Engineer: The target is the bacterial gliding motility protein GldC: MTRKSEIKFVVELDEKKMPEKILWQADDAEFEGMKEAKTMMLALWDKDDSLTLGIDLWTKDMLVNEMNMHFYQMMLKLGETYRKSTSDNETAKMFDDFASEFADKVKLFEKK

The starting binder is this nanobody: EVQLVESGGGLVQAGGSLRLSCVASGITSKLYDMAWYRQPPGNERDWVATIDFLFSFYADSVKGRFTVSRDNAKNTLYLQMNSLEPEDTATYYCWDLYGRIWGQGTLVTVSS

Predicted complex (target, then binder):
């Protein structure tokens, strides 16, 4: 018997069909109800077409500094995923190194 | 600044169990993307287990024997190690992916 774990997203759109709210929930998450996010960036490797299908959304209230932190964290996550899925530590480290370079470039951790 | 402090290591006979703890201190608010690594004597640091927001992942060598978990109320990450083997002898480190912080390590020695 196969165990299922569902992840659900609801995107609320404004009059111009722009994302106003992004809500999500998951069977295995430790929270009740829907949780709100300001961005949703999905990458799906399509089994039949052998290519990545991307879905990138962000709400109107997403700030540039929030997007910078989000990209930094995504780069670190990509590196970790690459290392775990391929066992290639040297190549995975490239993501960490680039994330650090990106953080410096956008002054992510500097105070006013 | 975030600090990670591992504990719970020690000497144990093969077949035994240990539970390691990693207590996060400082400005960390959540333990969303955390991992355990280990460094056997004279060898490189190896990935053991990861816990992300929804799922846990394990290296093949520890699947079914080790369990990673977290308690956000206590800011603590755990590694339950069962059915220990001499090959599990190593210094165990916790890792905060987004903070890029290692703990100082806790030594586990598994005797025959």
């Amino acid at each position: 018997m196969t165990r299922k774990s569902e992840i659900k997203f609801v995107v609320e759109l404004d009059e111009k069909k722009m994302p106003e709210k992004i809500l999500w929930q998951a069977d295995d998450a430790e929270f009740e109800g829907m949780k709100e996010a300001k961005t949703m960036m999905l990458a799906l490797w399509d089994k039949d077409d052998s290519l990545t299908l991307g879905i990138d959304l962000w709400t109107k209230d997403m700030l540039v500094n929030e997007m910078n932190m989000h990209f930094y964290q995504m780069m670190l996550k990509l590196g970790e995923t690459y290392r775990k899925s391929t066992s290639d530590n040297e190549t995975a480290k490239m993501f960490d190194d680039f994330a650090s370079e990106f953080a410096d470039k956008v002054k992510l951790f500097e105070k006013k | 600044e975030v600090q990670l402090v591992e504990s719970g290591g020690g000497l144990v006979q093969a077949g035994g169990s240990l539970r390691l703890s990693c207590v996060a201190s400082g400005i960390t608010s959540k333990l969303y993307d955390m991992a355990w690594y280990r460094q056997p004597p004279g060898n490189e640091r190896d990935w053991v287990a990861t816990i992300d927001f929804l799922f846990s992942f394990y290296a093949d060598s520890v699947k079914g024997r080790f369990t990673v978990s977290r308690d956000n109320a206590k800011n603590t990450l755990y590694l339950q190690m069962n059915s220990l083997e001499p090959e599990d002898t190593a210094t165990y480190y916790c890792w905060d992916l987004y903070g890029r912080i290692w703990g100082q390590g806790t030594l586990v020695t598994v005797s025959s």

How does it sit?

Analyst: All structures and outcomes here are computed predictions rather than measurements. Numbering is sequential along each chain. The binder's CDR2 loop lies on target strands and loops around Trp24 and Phe31. CDR3 and framework residues Tyr37 and Trp47 meet a target helix spanning Gln73 to Lys84, while binder Asp33 and Asp52 form salt bridges with its Lys77.

Engineer: What does Phe53Val do? That CDR2 ring rests on target Trp24 and Phe31.

Analyst: Computed binding goes up, making this the current lead. Valine keeps the Trp24 contact alone, so a compact side chain may let the loop settle better.

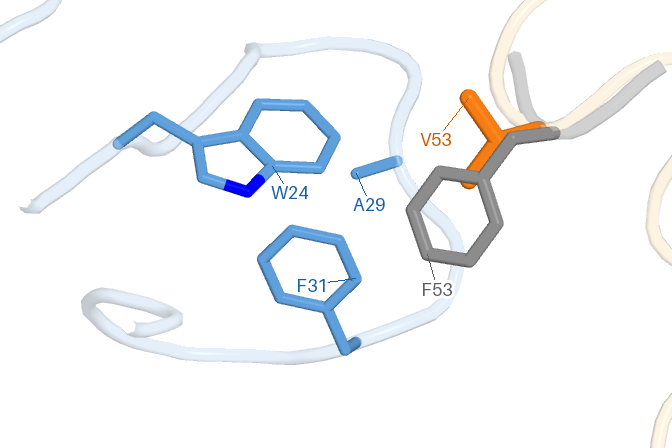
Phe53Val beside target Trp24, Ala29 and Phe31, with the old side chain gray, the new one orange and target residues blue. These views use one predicted model apiece and draw its polar contacts as dashes; the description keeps to bonds found in a majority of the models.

Engineer: And Asp52Glu + Phe57Tyr in CDR2? Asp52 pairs with target Lys77, and Phe57 grazes target Lys84.

Analyst: The mutant scores level with the lead, which stays. Glutamate reaches both lysines, with no evident benefit, and tyrosine still only grazes Lys84.

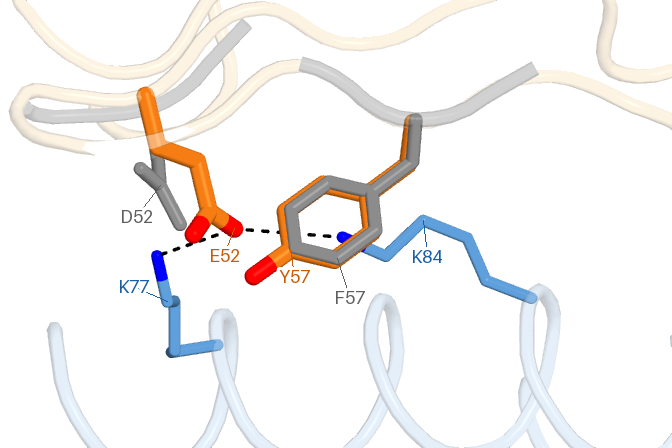
Asp52Glu + Phe57Tyr with target Lys77 and Lys84.

Engineer: What about Ser56Thr + Tyr98Phe? Ser56 in CDR2 has no stable partner, while Tyr98 in CDR3 lies against target Gln73 and Leu76.

Analyst: The pair is predicted to be harmless, but is not adopted. Thr56 finds no partner either, and Phe98 meets Gln73 and Lys77. The tyrosine hydroxyl appears dispensable.

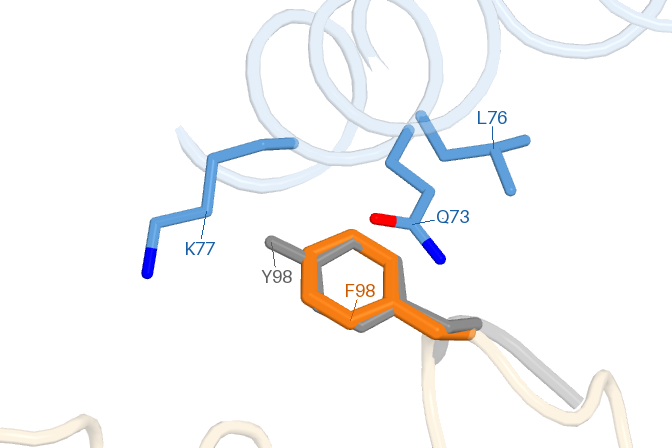
Tyr98Phe with target Gln73, Leu76 and Lys77.

Engineer: How does Leu97Ile + Tyr98Thr fare? These CDR3 neighbors both touch target Leu76, with Leu97 also on Lys77 and Glu80, and Tyr98 on Gln73.

Analyst: The modelled interaction gets weaker. Neither new residue reaches Leu76, and binder Asp52 loses its salt bridge, although binder Tyr37 and Arg100 gain contacts. Side chains that branch near the backbone may cover this helix less well.

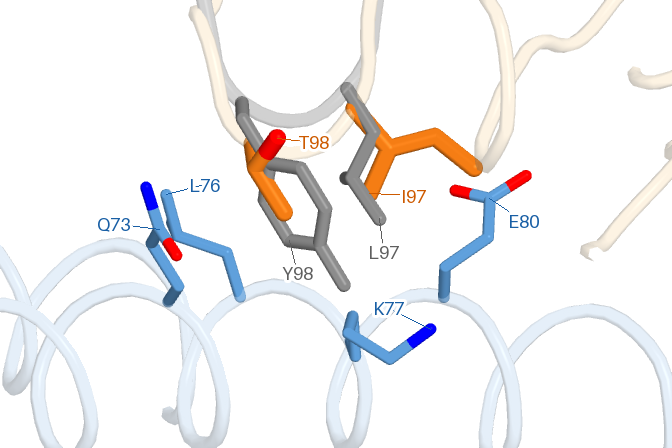
Leu97Ile + Tyr98Thr with target Gln73, Leu76, Lys77 and Glu80.

Engineer: Take Thr50Tyr + Leu54Val in CDR2. Thr50 touches target Lys84, and Leu54 touches target Ile7, Ala26 and Ala29.

Analyst: This is computed to be favorable and becomes the current lead. Tyr50 spans Glu80 and Lys84, Val54 nestles among Trp24, Ala26, Asp28 and Ala29, and binder Phe55 now reaches target Ser5 and Ile7. Broader helix coverage and a snugger loop could both contribute.

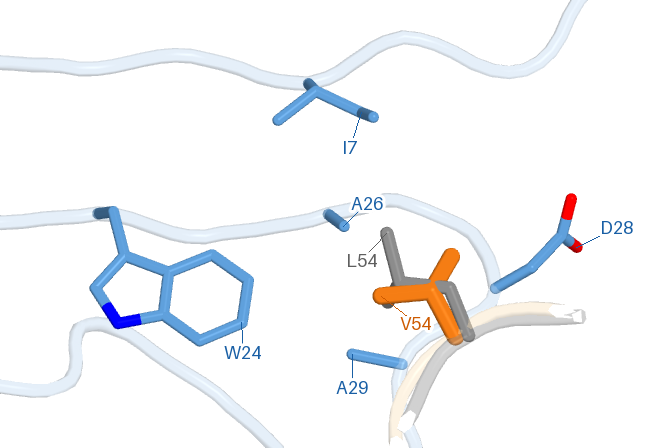
Leu54Val with target Ile7, Trp24, Ala26, Asp28 and Ala29.

Engineer: Does Lys30Arg matter? This CDR1 lysine has no lasting target contact.

Analyst: Computed binding is essentially unchanged, so the lead keeps lysine. Arginine merely brushes target Glu30, probably too little to count.

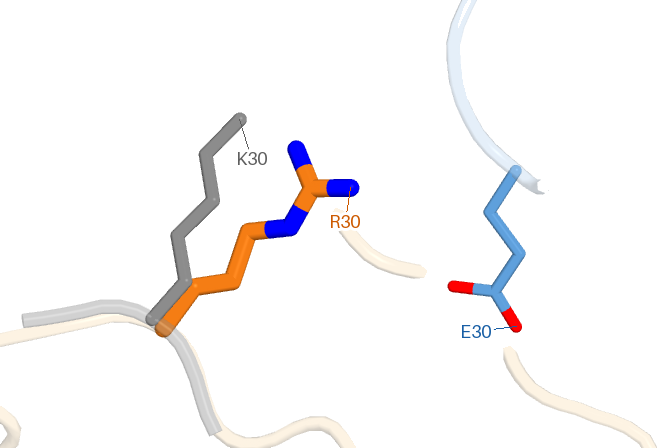
Lys30Arg near target Glu30.

Engineer: What about Tyr98Phe alone, where the tyrosine covers target Gln73 and Leu76?

Analyst: It scores about the same and is set aside. Phenylalanine retains both contacts and adds Lys77, while binder Trp95 gains a hydrogen bond to target Glu80. Either ring seems adequate.

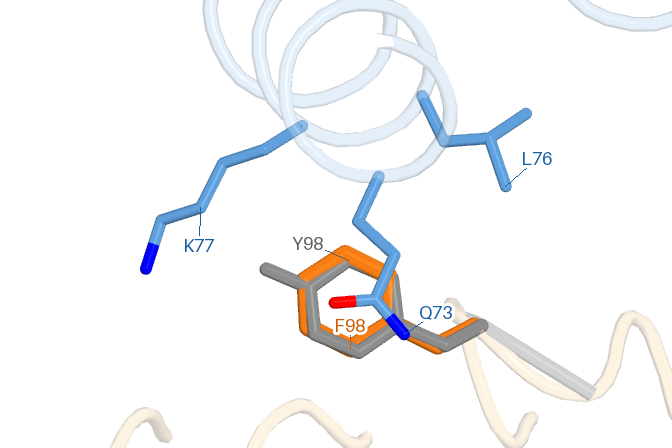
Tyr98Phe against target Gln73, Leu76 and Lys77.

Engineer: And Ile51Gly? That CDR2 isoleucine hardly touches target Glu30.

Analyst: It is predicted to be harmful. Glycine has no stable contact, binder Val53 leaves target Trp24, and binder Asn72 loses its hydrogen bond to Glu30. Isoleucine probably braces the loop, whereas glycine removes bulk and adds flexibility.

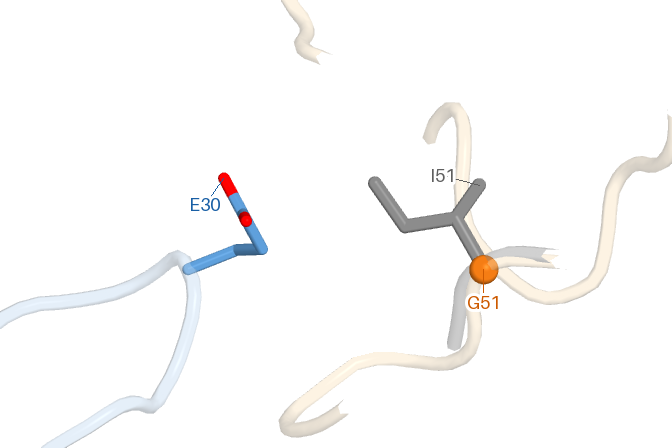
Ile51Gly near target Glu30.

Engineer: Suppose Lys30Arg + Tyr98Phe come together, replacing the unpartnered lysine and the ring on target Gln73 and Leu76.

Analyst: The modelled interaction holds steady, and the lead stands. Arg30 skims target Glu30 and Phe98 adds Lys77, just as each does separately.

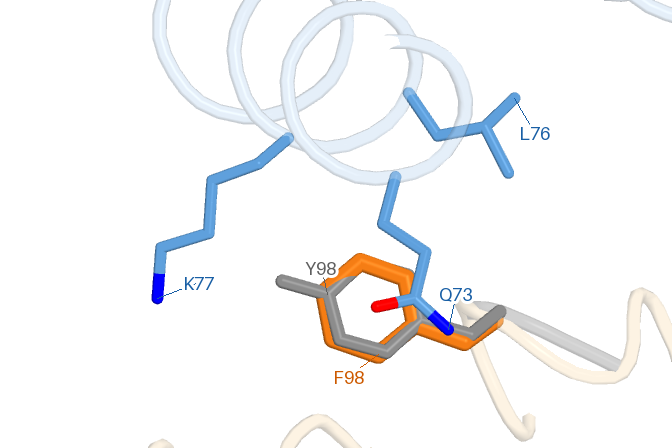
Tyr98Phe beside target Gln73, Leu76 and Lys77.

Engineer: What happens with Phe55Met + Leu97Glu? Phe55 covers target Ser5 and Ile7, and Leu97 covers target Leu76, Lys77 and Glu80.

Analyst: Computed binding goes down sharply. Met55 finds no stable partner, binder Val54 loses Ala26, and Glu97 sits near the target's acidic Glu80 and Asp96. Charge repulsion and lost packing are both plausible causes.

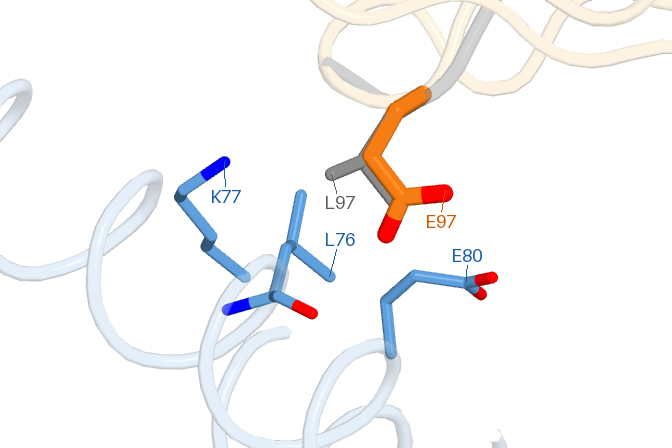
Leu97Glu with target Leu76, Lys77 and Glu80.

Engineer: Consider Val54Asn + Phe55Leu + Leu97Met. Val54 sits in the target's Trp24 to Ala29 patch, Phe55 on Ser5 and Ile7, and Leu97 on the helix.

Analyst: This mutant scores below the lead. Met97 preserves leucine's contacts, but Asn54 and Leu55 only skim the target. Hydrogen bonds vanish from binder Tyr37 to Glu80, and from binder Val53's backbone and Asn72 to target Glu30. That suggests a looser CDR2, though no substitution is isolated.

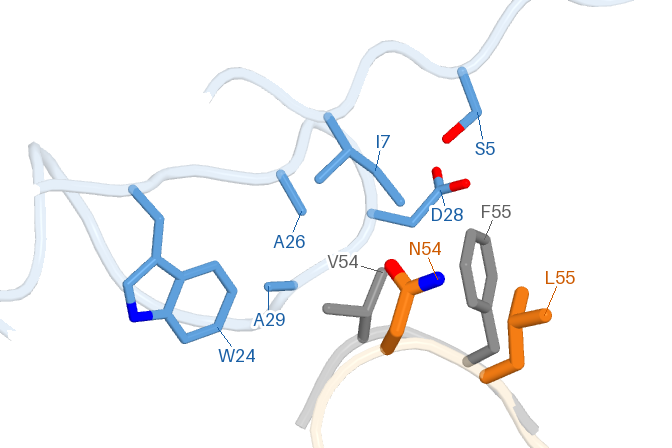
Val54Asn + Phe55Leu with target Ser5, Ile7, Trp24, Ala26, Asp28 and Ala29.

Engineer: And Asp33Ile + Ile51Phe + Phe55Leu? Asp33 in CDR1 pairs with target Lys77, Ile51 grazes target Glu30, and Phe55 lies on Ser5 and Ile7.

Analyst: They are computed to be strongly unfavorable. Isoleucine cannot form the salt bridge, Phe51 still only grazes Glu30, and Leu55 has no lasting contact. Binder Val53 loses its backbone hydrogen bond, and Val54 leaves Trp24 and Ala29. Disturbing both target patches at once may explain the size of the drop.

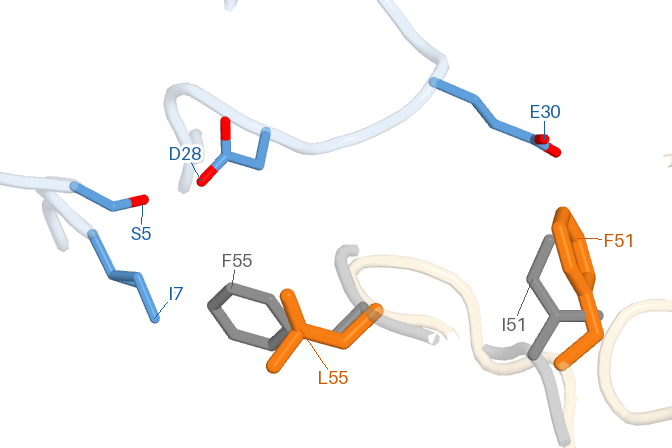
Ile51Phe + Phe55Leu with target Ser5, Ile7, Asp28 and Glu30.

Engineer: How about Lys30Arg + Trp95Tyr? Lys30 is unpartnered, and Trp95 in CDR3 brushes target Glu80.

Analyst: The prediction is neutral, so neither is kept. Arg30 now forms a salt bridge with target Glu30, while Tyr95 has no stable contact. Both positions may be peripheral, or small effects may cancel.

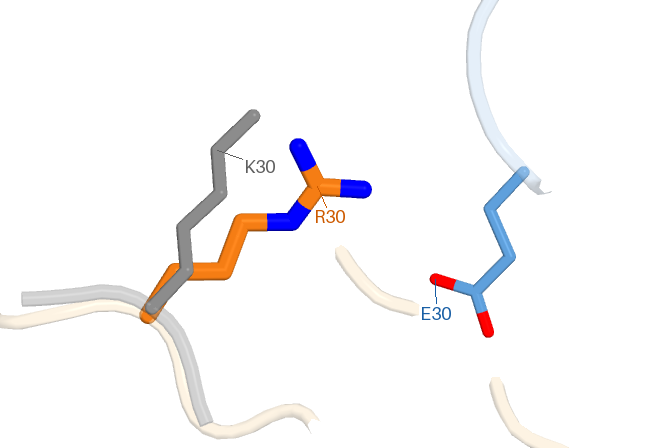
Lys30Arg with target Glu30.

Engineer: What of Asp33His + Val53Arg? Asp33 pairs with target Lys77. In this lead, Val53 touches target Trp24 and Phe31 and bonds backbone to backbone with Glu30.

Analyst: The modelled interaction gets much weaker. His33 hardly reaches Lys77, and binder Asp52 loses its bridge too. Arg53 keeps the backbone bond and Phe31, but leaves Trp24 and approaches target Lys35. Lost charge pairing and new repulsion probably combine.

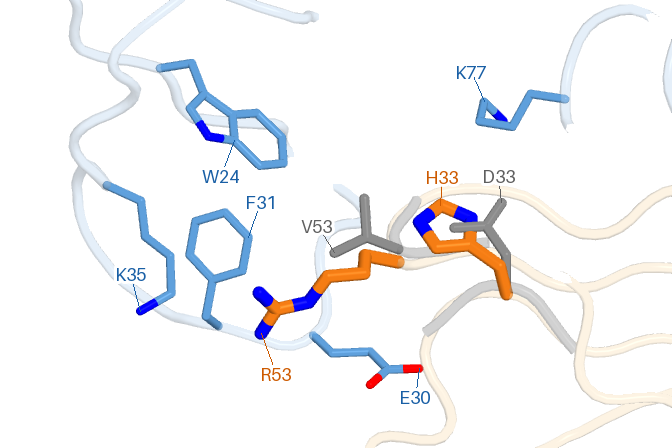
Asp33His + Val53Arg with target Trp24, Glu30, Phe31, Lys35 and Lys77.

Engineer: And Asp33His + Tyr50Leu, replacing that same partner of Lys77 and the ring across target Glu80 and Lys84?

Analyst: Computed binding goes down. His33 touches Lys77, but both salt bridges to it disappear. Leu50 reaches only Lys84, and binder Val53 loses Phe31 and its backbone bond. Each mutant lacking Asp33 suggests the acid matters, although each carries other substitutions.

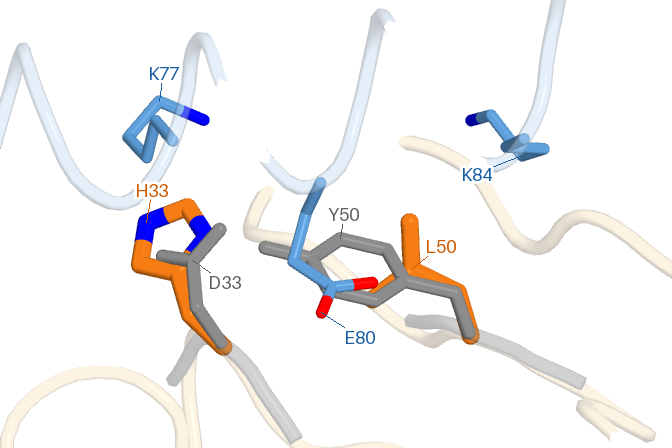
Asp33His + Tyr50Leu with target Lys77, Glu80 and Lys84.

Engineer: What about Ser56Thr + Phe57Glu + Tyr98Phe? Ser56 is unpartnered, Phe57 now rests on target Lys84, and Tyr98 on Gln73 and Leu76.

Analyst: The trio is predicted to be helpful and becomes the current lead. Glu57 forms a salt bridge with Lys84, Phe98 adds Lys77, and Thr56 stays unpartnered. The other two substitutions were neutral together on an earlier lead, so the new charge pair is the likeliest cause.

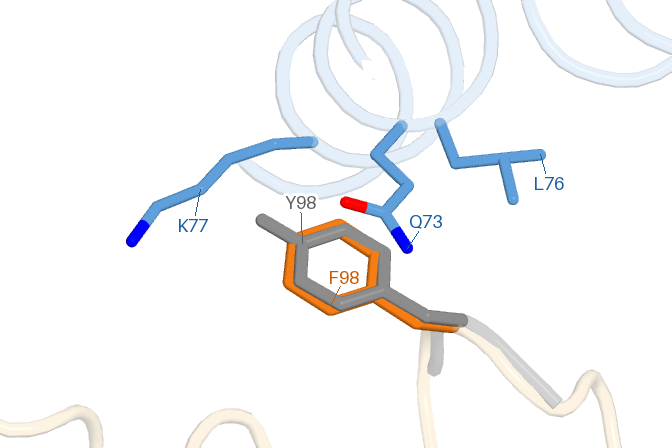
Tyr98Phe with target Gln73, Leu76 and Lys77.

Engineer: Take Asp52Glu + Phe98Thr + Arg100Phe. Asp52 pairs with target Lys77 and Phe98 covers Gln73, Leu76 and Lys77. Arg100 in CDR3 touches Leu76 and hydrogen-bonds to target Ser100.

Analyst: It scores far below the lead. Glu52 bridges Lys77 and Lys84, but Thr98 only grazes Gln73, and Phe100 keeps Leu76 without the hydrogen bond. Binder Phe55 also leaves Ile7. Since Glu52 was tolerated before, the CDR3 substitutions look more responsible.

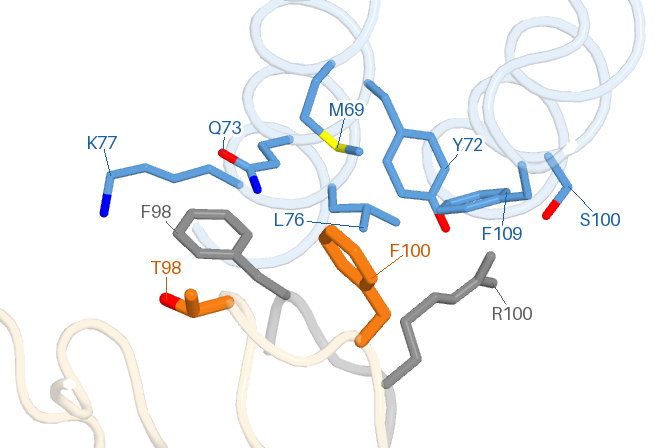
Phe98Thr + Arg100Phe with target Tyr72, Gln73, Leu76, Lys77 and Ser100.

Engineer: What does Tyr50Asp do, where the ring spans target Glu80 and Lys84?

Analyst: It is computed to be unfavorable. Aspartate gains a salt bridge with Lys84 but leaves Glu80. Binder Tyr37 stops packing against target Arg83, and binder Arg100 loses its hydrogen bond. The ring's coverage seems worth more than another charge pair with a lysine that Glu57 already serves.

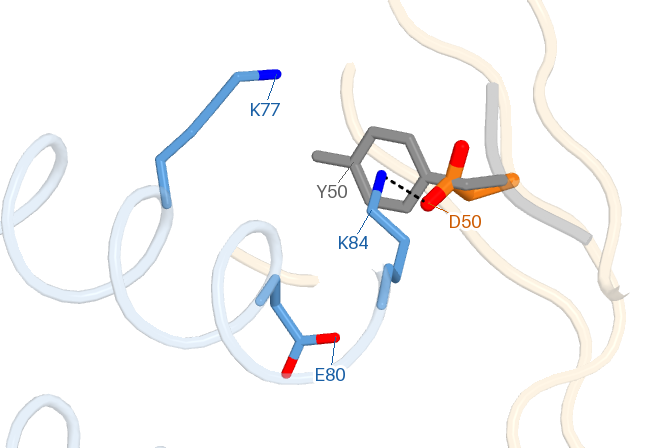
Tyr50Asp with target Lys77, Glu80 and Lys84.

Engineer: And Phe55Tyr, on target Ser5 and Ile7?

Analyst: Computed binding stays level, so the lead keeps phenylalanine. Tyrosine holds both contacts and hydrogen-bonds to Ser5, a bond that may simply replace one with water.

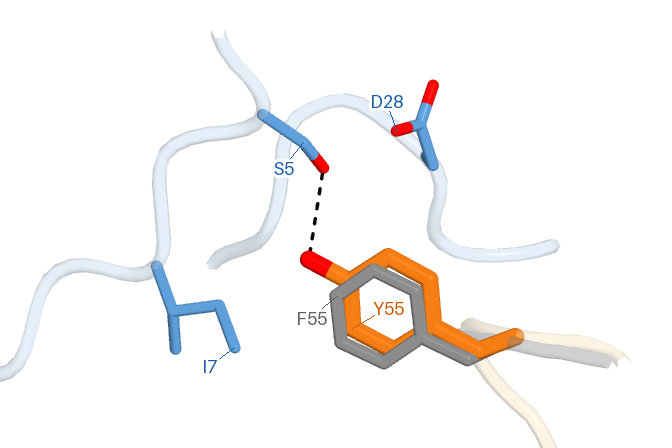
Phe55Tyr with target Ser5, Ile7 and Asp28.

Engineer: Which design comes out best overall?

Analyst: The one carrying Thr50Tyr + Phe53Val + Leu54Val + Ser56Thr + Phe57Glu + Tyr98Phe. It scores far above the start, and its interface is predicted with confidence. Its sequence is: EVQLVESGGGLVQAGGSLRLSCVASGITSKLYDMAWYRQPPGNERDWVAYIDVVFTEYADSVKGRFTVSRDNAKNTLYLQMNSLEPEDTATYYCWDLFGRIWGQGTLVTVSS

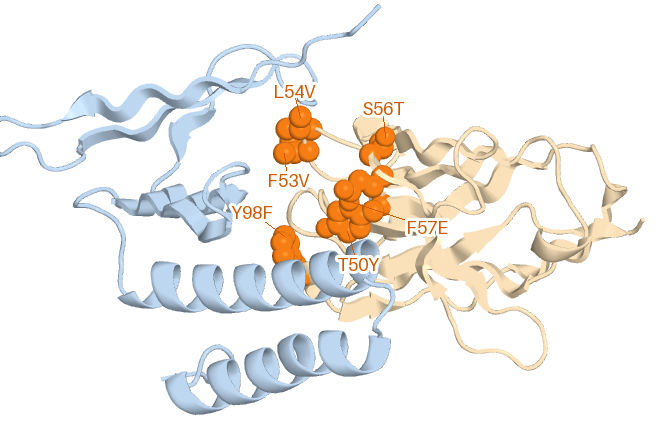
The final complex, with the target pale blue, the binder pale orange and side chains that differ from the start as orange spheres.

Engineer: So what does this target want from a binder?

Analyst: On the target helix, the predictions favor acids facing the lysines: binder positions 33 and 52 for Lys77, and 57 for Lys84. They also favor broad packing from Tyr50, Leu97 and an aromatic ring at 98, alongside framework Tyr37 and Trp47, with Arg100 reaching target Ser100.

On the target's strands and loops, they favor compact valines at binder positions 53 and 54 and an aromatic ring at 55, with Ile51 apparently supporting the loop. Binder Val53's backbone and framework Arg70 and Asn72 hold target Glu30.

They disfavor glycine at 51 and aspartate at 50. With less certainty, because the substitutions come in groups, they also argue against an acid at 97, a positive charge at 53, asparagine at 54, and giving up Asp33 or the rings at 55 and 98. An added salt bridge or hydrogen bond does not always raise computed binding, particularly when packing is lost to make it.